The starting design is a nanobody set against an ACT domain-containing protein from Pseudomonas aeruginosa.

Target sequence: CRASAWSPSTAARPWGRSSSIIVSMRNKPGALHELLVPFHNNGIDLTRIETRPSRSGKWTYVFFIDFVGHHKEPLIKDVLEKIGQEAVALKVLGSYPKAVL

Starting nanobody, numbered sequentially along the chain: QVQLVESGGGLVQAGDSLRLACAASGIKDSLSAMGWFRQAPGKEREYIARILIPFSKPYYADSVKGRYTISRDNAKNTAYLQMNSLKPEDTANYYCAAVELDYDDDGLYEDEYWGQGTQVTVSS

Computed backbone of the complex, before any changes:
């Protein structure tokens, strides 16, 4: 159970951290737009988005989203809080090293 | 299966405060949100507040902003609703709700759970 508590960050972060979240949103016009705007406005790259109908009802979208950044960064936290204004629920799956091609 | 049990309701006078609690049990993984709704006689159920469990960020309906506070005890999977400056118009049955989000090879899931409710009555 040993882990480094510190890693230097780089300003360019071309191989930085990636994060995954699940978000549920009410099924209404513009829900996807409202979800994506905070990422766009803050320059956060989305690397994957998937959606499925909620199995518990027909009135909610559920989205799986991958994006560049660590979920504990202040900018990312602010973005996720803005998403929360419109979201029904939010789950952070984690942050991990970005895959290298 | 997730079970939600509300407590703390009762009869109070206008201007009083009450604190409701919602204890969650039977959680297989983790909850993604907990929240409160209310239903007055003859009216539709009304959203009041929710807390998104990542970051413990609270959100409120305009009708109760400034008077109600939602909070959560992470260790006990319990959400609280502090209600201040109660008015007769706050008389209702108060329901706790919770959401689990998850995924597997077959899809993405949102499961919703509801408590049985606790009555709050505010007299003039």
């Amino acid at each position: 159970c040993r882990a480094s508590a510190w890693s230097p960050s780089t300003a360019a972060r071309p191989w930085g951290r990636s994060s995954s979240i699940i978000v549920s949103m009410r099924n209404k016009p513009g829900a996807l737009h409202e979800l994506l705007v905070p990422f766009h406005n803050n320059g956060i790259d989305l690397t994957r988005i998937e959606t499925r109908p909620s199995r518990s009802g027909k009135w909610t979208y559920v989205f799986f989203i991958d994006f560049v950044g660590h979920h504990k960064e202040p900018l990312i936290k602010d973005v996720l809080e803005k998403i929360g204004q419109e979201a029904v629920a939010l789950k952070v799956l984690g942050s991990y090293p970005k895959a290298v091609l | 299966q997730v079970q939600l049990v509300e407590s703390g309701g009762g009869l109070v006078q206008a201007g009083d405060s009450l604190r409701l609690a919602c204890a969650a049990s039977g959680i297989k993984d983790s909850l993604s949100a907990m929240g409160w709704f209310r239903q007055a006689p003859g009216k539709e159920r009304e959203y009041i507040a929710r807390i998104l469990i990542p970051f413990s960020k609270p959100y409120y309906a305009d009708s109760v902003k400034g008077r109600y506070t939602i909070s959560r005890d992470n260790a006990k999977n319990t959400a609280y609703l502090q209600m201040n400056s109660l008015k007769p118009e706050d008389t209702a049955n108060y329901y706790c709700a919770a959401v689990e989000l998850d995924y597997d090879d077959d899809g993405l899931y949102e499961d919703e759970y509801w408590g049985q409710g606790t009555q709050v009555t505010v007299s003039s």

The binder's CDR2 lies against the target helix carrying Glu81, Gly84 and Gln85, and against the following strand at Ala89 and Leu90. CDR3 spreads across the target's strands, from Ile22 to Phe64, and reaches the loop around Ser54. In CDR1, Asp29 forms a salt bridge with target Lys91. All structures and binding changes here are a model's predictions, not experimental observations.

Put simply, Y59H is predicted to make the binder stick far less tightly. In CDR2, Tyr59 hydrogen-bonds to the backbone of target Glu81 and rests against Gly84 and Gln85. With histidine, the binder has no reliable placement. The imidazole may suit this helix surface poorly, though the contacts cannot establish why.

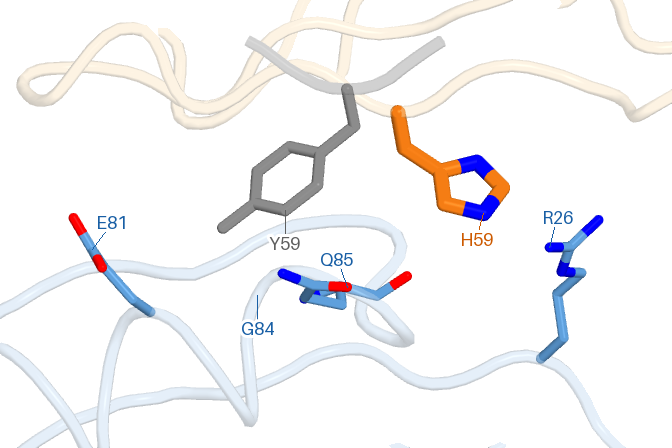
Y59H near target Glu81, Gly84 and Gln85, with the old side chain gray, the new one orange and target residues blue. Only one of the repeated predictions is pictured each time, with dashes for its possible hydrogen bonds; the discussion ignores those that don't recur across predictions.

Introduced into the starting design, L52T produces a large predicted loss in binding. Leu52 in CDR2 covers target Gly84 and Ala89, and the threonine variant finds no dependable pose. These small target residues probably leave room that leucine fills and a shorter, more polar side chain does not.

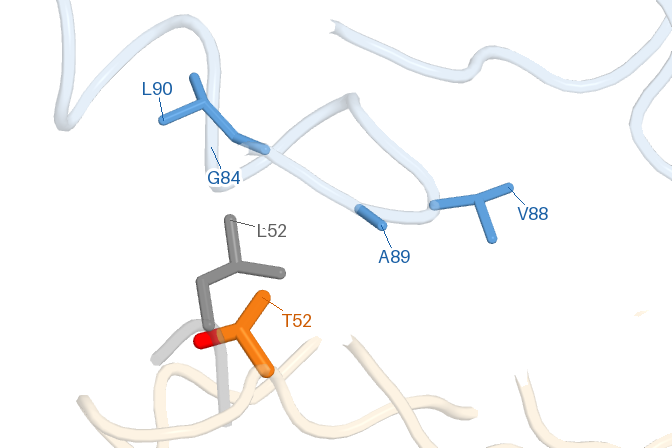
L52T beside target Gly84, Val88, Ala89 and Leu90.

According to the prediction, the CDR3 mutations L108Q, Y109D and E112S together make the binder far worse at holding the target. Originally, Leu108 nestles among target Thr51, Arg52, Val62, Phe63 and Phe64, Tyr109 leans on Arg55, and Glu112 only grazes Ser56 and Thr60. The variant's pose is uncertain. Putting polar glutamine on a largely hydrophobic patch is a plausible cause, but the three effects cannot be separated.

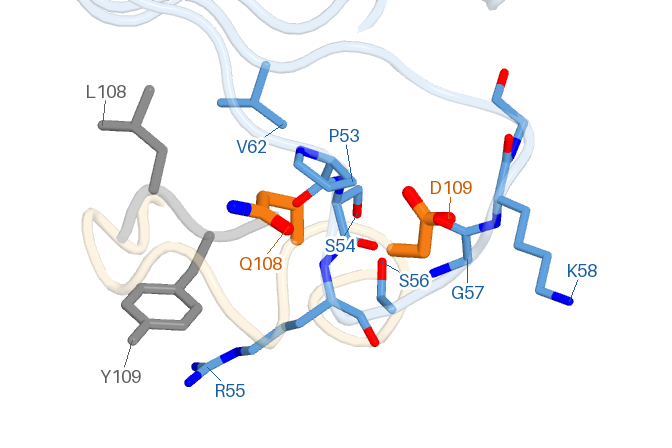
L108Q and Y109D laid onto the earlier design's pose, near target Ser54, Arg55, Ser56 and Val62.

Predicted affinity with L101V is essentially unaltered. Leu101 in CDR3 contacts target Ile22, Ala89, Leu90 and Lys91, with a backbone hydrogen bond to Lys91. Valine keeps only Ile22 and Ala89, while binder Asp104 gains a salt bridge to target Arg55. A smaller hydrophobic residue seems sufficient, perhaps helped by that compensation. The starting design remains the current lead.

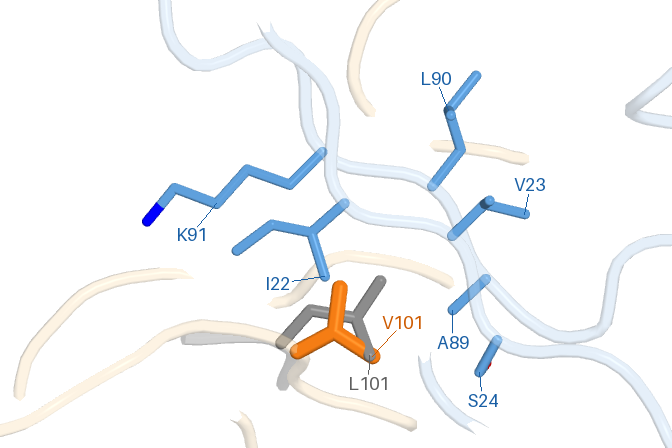
L101V among target Ile22, Ala89, Leu90 and Lys91.

With P54A, Y103R and Y109H, the modelled complex seems more tightly bound. In CDR3, residue 103 trades tyrosine's contacts with target Ile22 and Leu93 for arginine's salt bridge to Glu50 and contact with Phe64, despite the like charge of target Arg48 nearby. Ala54 in CDR2 has less contact with target Leu90 than proline had, and His109 only brushes target Arg55. Binder Asp102 loses its salt bridge to target Lys91. The new charge pair may drive the gain, but this variant cannot assign credit. All three mutations enter the current lead.

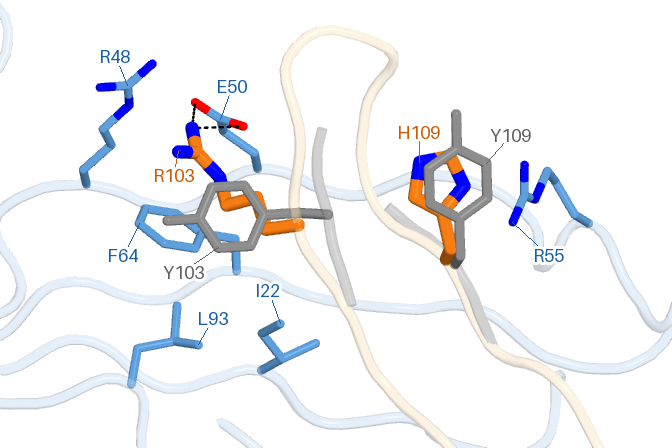
Y103R and Y109H with target Ile22, Arg48, Glu50, Arg55, Phe64 and Leu93.

The binder is next changed by R50W, and severe impairment of binding is predicted. Arg50 in CDR2 hydrogen-bonds to the backbone of target Gly84, Gln85 and Ala87, where the helix ends. Tryptophan bonds to the Val88 backbone instead. Exposed carbonyls at a helix end suit arginine's positive charge and spread of donors, which an indole probably cannot replace.

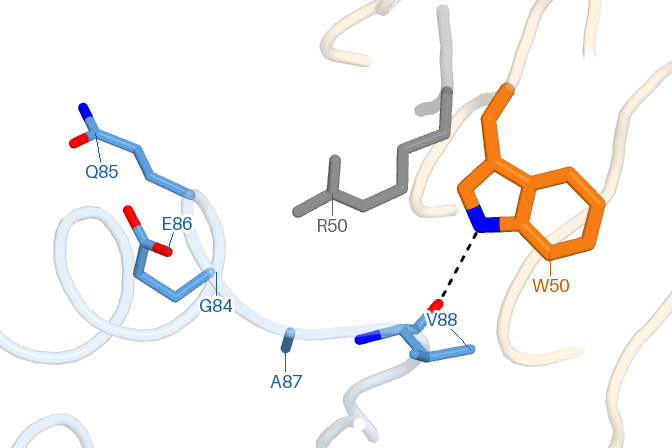
R50W beside the target stretch from Gly84 to Val88.

R103D is expected to make the binder stick less tightly. Aspartate keeps the contact with target Phe64 and removes the like-charge pairing with Arg48, but loses the salt bridge to Glu50. Binder Asp106 also loses a backbone hydrogen bond to target Arg52. Complementing target Glu50 appears to matter more than avoiding Arg48, so the lead keeps its arginine.

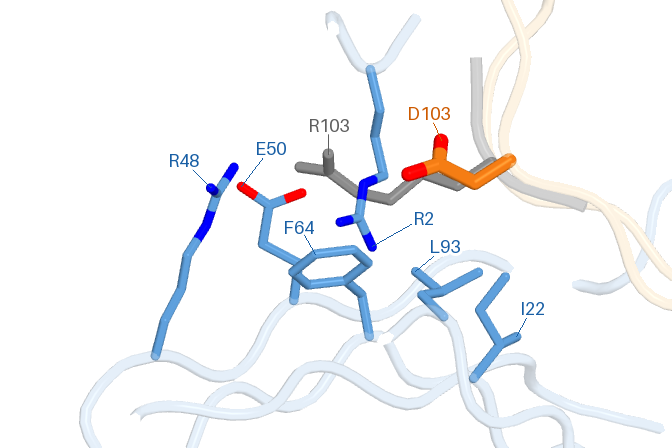
R103D near target Arg48, Glu50 and Phe64.

Introduced into the current lead, L101R produces a steep drop in predicted binding. Leucine's seat among target Ile22, Ala89, Leu90 and Lys91 gives way to an unsettled pose. Since valine is tolerated, the likely problem is a long, positive side chain on a hydrophobic patch bordered by lysine.

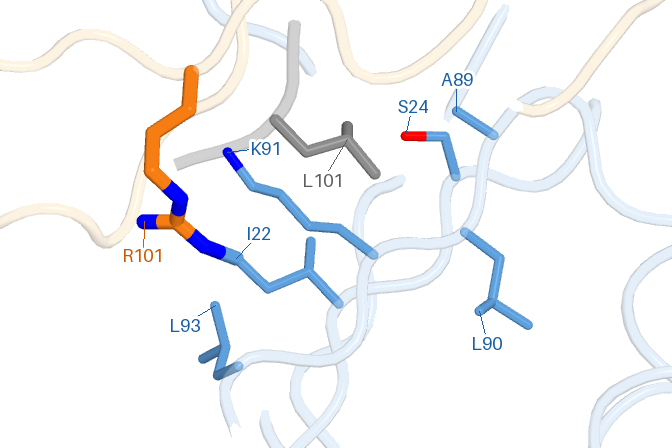
L101R with target Ile22, Ala89, Leu90 and Lys91.

The model has S32R making the binder much worse at holding the target. Ser32 in CDR1 sits at the fringe of target Ala89, Leu90 and Lys91, and the arginine variant cannot be placed with confidence. Light contact need not mean spare room: arginine may crowd this strand or be repelled by Lys91.

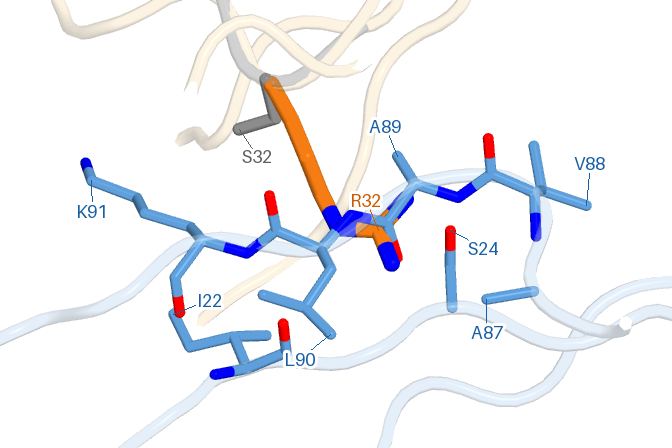
S32R laid onto the earlier design's pose, near target Ala89, Leu90 and Lys91.

For D102Y, computed affinity is about unchanged. In the current lead, Asp102 of CDR3 only skims target Ile22 and Lys91, and tyrosine does the same. The ring finds no substantial new contact, suggesting a peripheral position, and the mutation is not kept.

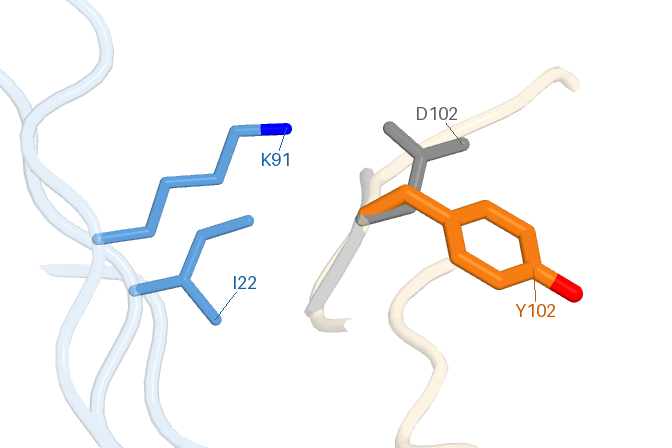
D102Y near target Ile22 and Lys91.

With E112W, the complex is predicted to be more tightly bound. Glu112 in CDR3 has only glancing contact with target Ser56 and Thr60, whereas tryptophan rests on Val88. Binder Lys57 gains a salt bridge to target Glu81, and binder Glu110 shifts its packing from target Ser24 to Val62. The benefit could come from the new hydrophobic contact or from removing an unhelpful negative charge. E112W joins the current lead.

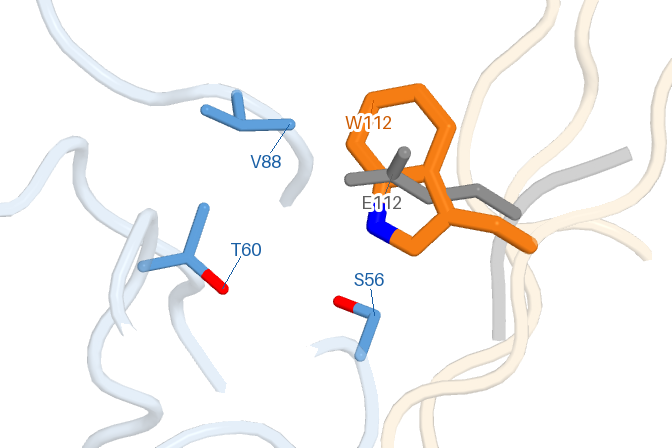
E112W with target Ser56, Thr60 and Val88.

R103D is applied again, now alongside Trp112, and the predicted result is impaired binding. The salt bridge to target Glu50 disappears, and aspartate makes only faint contact with Ile22 and Phe64. Binder Lys57 also loses its bridge to target Glu81. The same outcome in two backgrounds supports arginine over an acid here.

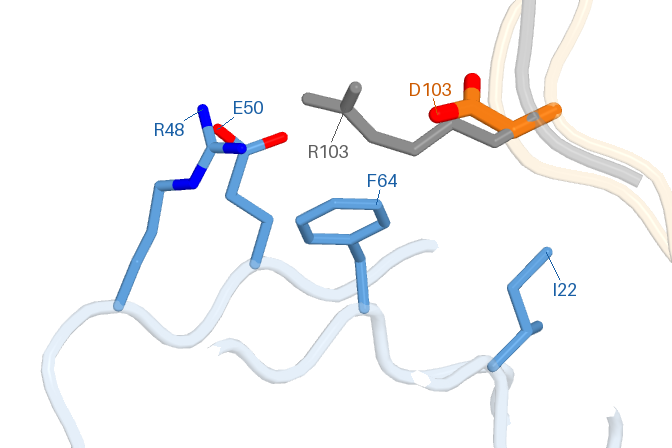
R103D in the Trp112 background, near target Ile22, Arg48, Glu50 and Phe64.

In simple terms, F55I should make the binder stick more tightly, by the model's estimate. Phe55 in CDR2 contacts target Leu80, Leu90 and Val92. Isoleucine keeps Leu80 and Leu90 and picks up Glu81, while neighbouring binder Ala54 takes over Val92. The compact, branched side chain may let the loop settle better between helix and strand. F55I is carried forward.

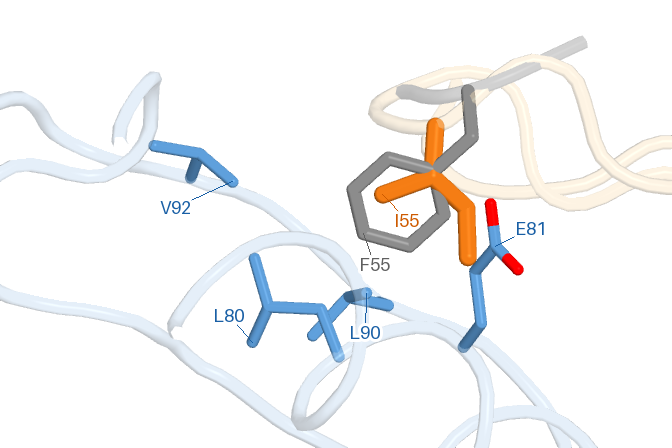
F55I among target Leu80, Glu81, Leu90 and Val92.

Added to the current lead, R50S, L101E and L108Y produce a large loss in computed binding, and no credible pose emerges. Serine is too short to reproduce Arg50's bonds to the target's helix end. Glutamate puts charge on Leu101's hydrophobic patch, and tyrosine adds bulk where Leu108 meets target Val62, Phe63 and Phe64. Any or all could be responsible.

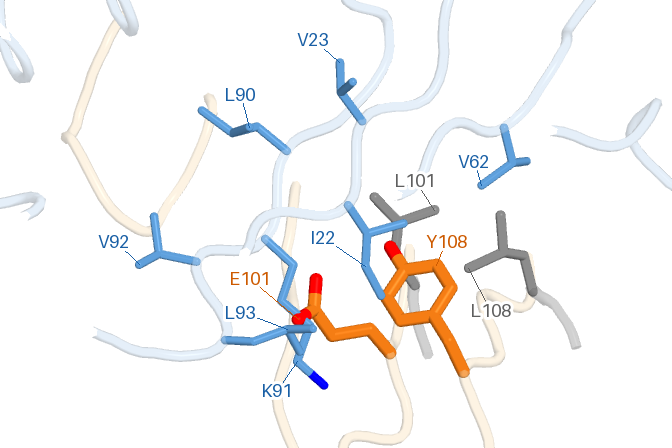
L108Y and L101E laid onto the earlier design's pose, near target Ile22, Val62, Leu90 and Lys91.

According to the prediction, D29E leaves the binder no better or worse at holding the target. Both acids form the salt bridge from CDR1 to target Lys91, whose flexible side chain presumably accommodates either length. Asp29 stays.

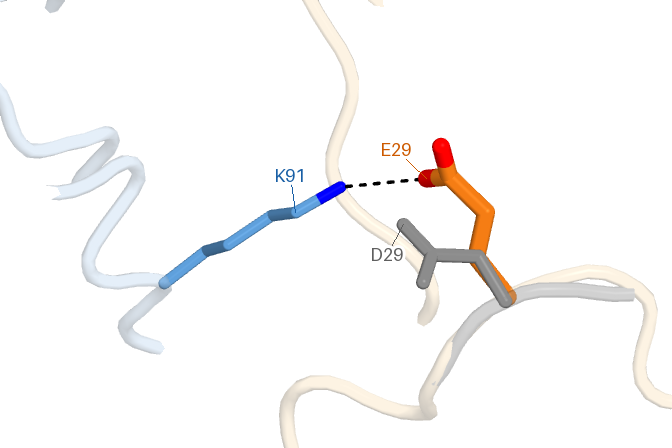
D29E beside target Lys91.

Modelled affinity for Y59T is roughly unaltered. Threonine gives up tyrosine's hydrogen bond to target Glu81 and hardly reaches Gly84 and Gln85. Binder Leu52 and Ala54 gain contact with target Leu90, and Lys57 with Gly84, possibly offsetting the loss. Tyrosine's contacts are thus dispensable in this background, so their loss alone may not explain the earlier histidine result. The lead retains Tyr59.

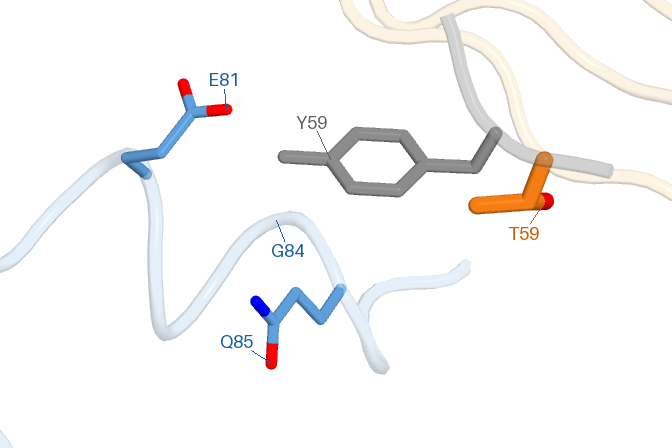
Y59T near target Glu81, Gly84 and Gln85.

With L52R, the modelled complex seems far more loosely bound. Arginine abandons leucine's packing against target Gly84 and Ala89, hydrogen-bonds to the backbone of Gly84 and Ala87, and touches Val88. Meanwhile, binder Arg50 loses its bonds to Gly84 and Gln85 and gains one to Glu86. The two arginines appear to compete for the helix end. As with threonine, losing leucine's hydrophobic fit probably also costs.

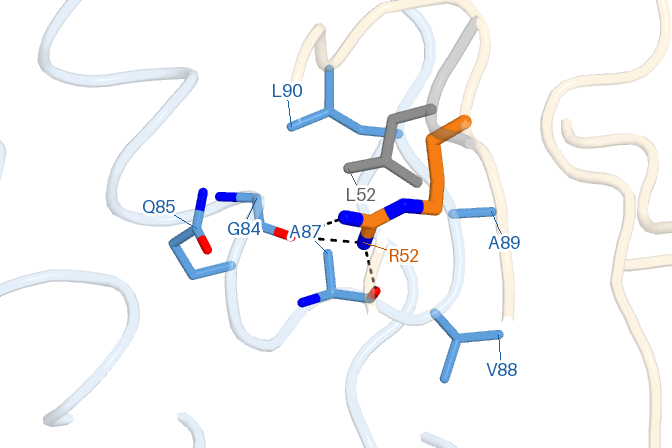
L52R with target Gly84, Gln85, Ala87, Val88 and Ala89.

The binder is changed by W112N, with no net effect predicted on binding. Asparagine loses the contact with target Val88 and finds no steady replacement, and binder Glu110 loses its hydrogen bond to target Ser54. The earlier gain from E112W may therefore owe more to removing glutamate than to adding tryptophan. Trp112 stays in the current lead.

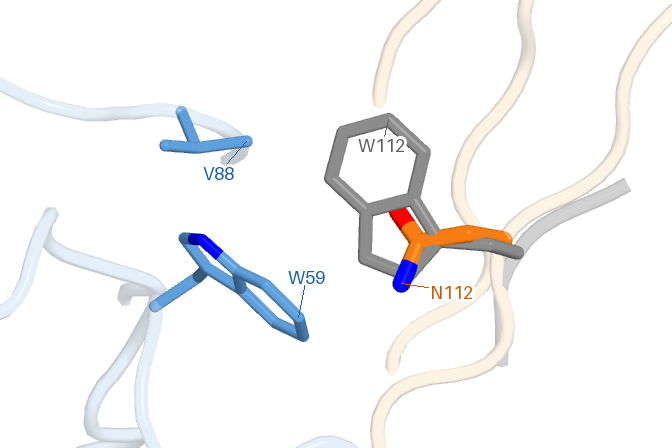
W112N near target Trp59 and Val88.

The best design overall carries P54A, F55I, Y103R, Y109H and E112W. It is predicted to bind far better than the start, with a confidently modelled interface.

Final sequence: QVQLVESGGGLVQAGDSLRLACAASGIKDSLSAMGWFRQAPGKEREYIARILIAISKPYYADSVKGRYTISRDNAKNTAYLQMNSLKPEDTANYYCAAVELDRDDDGLHEDWYWGQGTQVTVSS

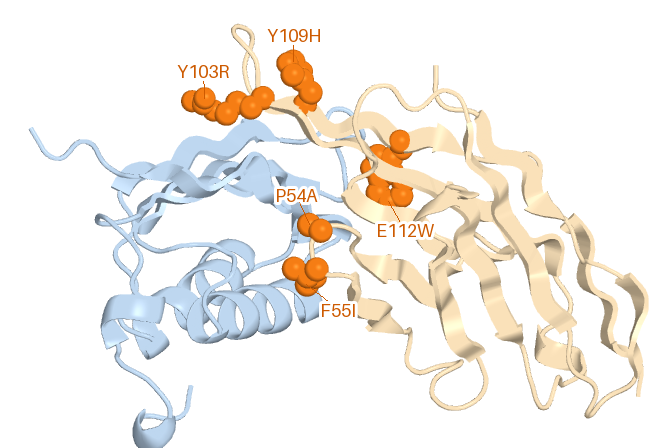
The whole final complex, with the target pale blue, the binder pale orange and side chains that differ from the start as orange spheres.

For this target, the predictions favor a CDR2 fitted closely to the helix and adjoining strand: Arg50 bonding to the backbone at the helix end, leucine at 52 over target Gly84 and Ala89, and isoleucine at 55 against target Leu80 and Leu90. In CDR3, they favor a modest hydrophobic residue at 101, arginine at 103 facing target Glu50, and an uncharged residue at 112. Leu108 on the target's Val62 and Phe64 patch also looks worth keeping, although it is only replaced in combinations. Binder Glu110, with its hydrogen bonds to target Ser24, Ser54 and Thr60, is untested.

There is latitude for either acid at binder position 29, aspartate or tyrosine at 102, and tyrosine or threonine at 59. The predictions argue against arginine at 32, 52 or 101, tryptophan at 50, threonine at 52, histidine at 59 and aspartate at 103.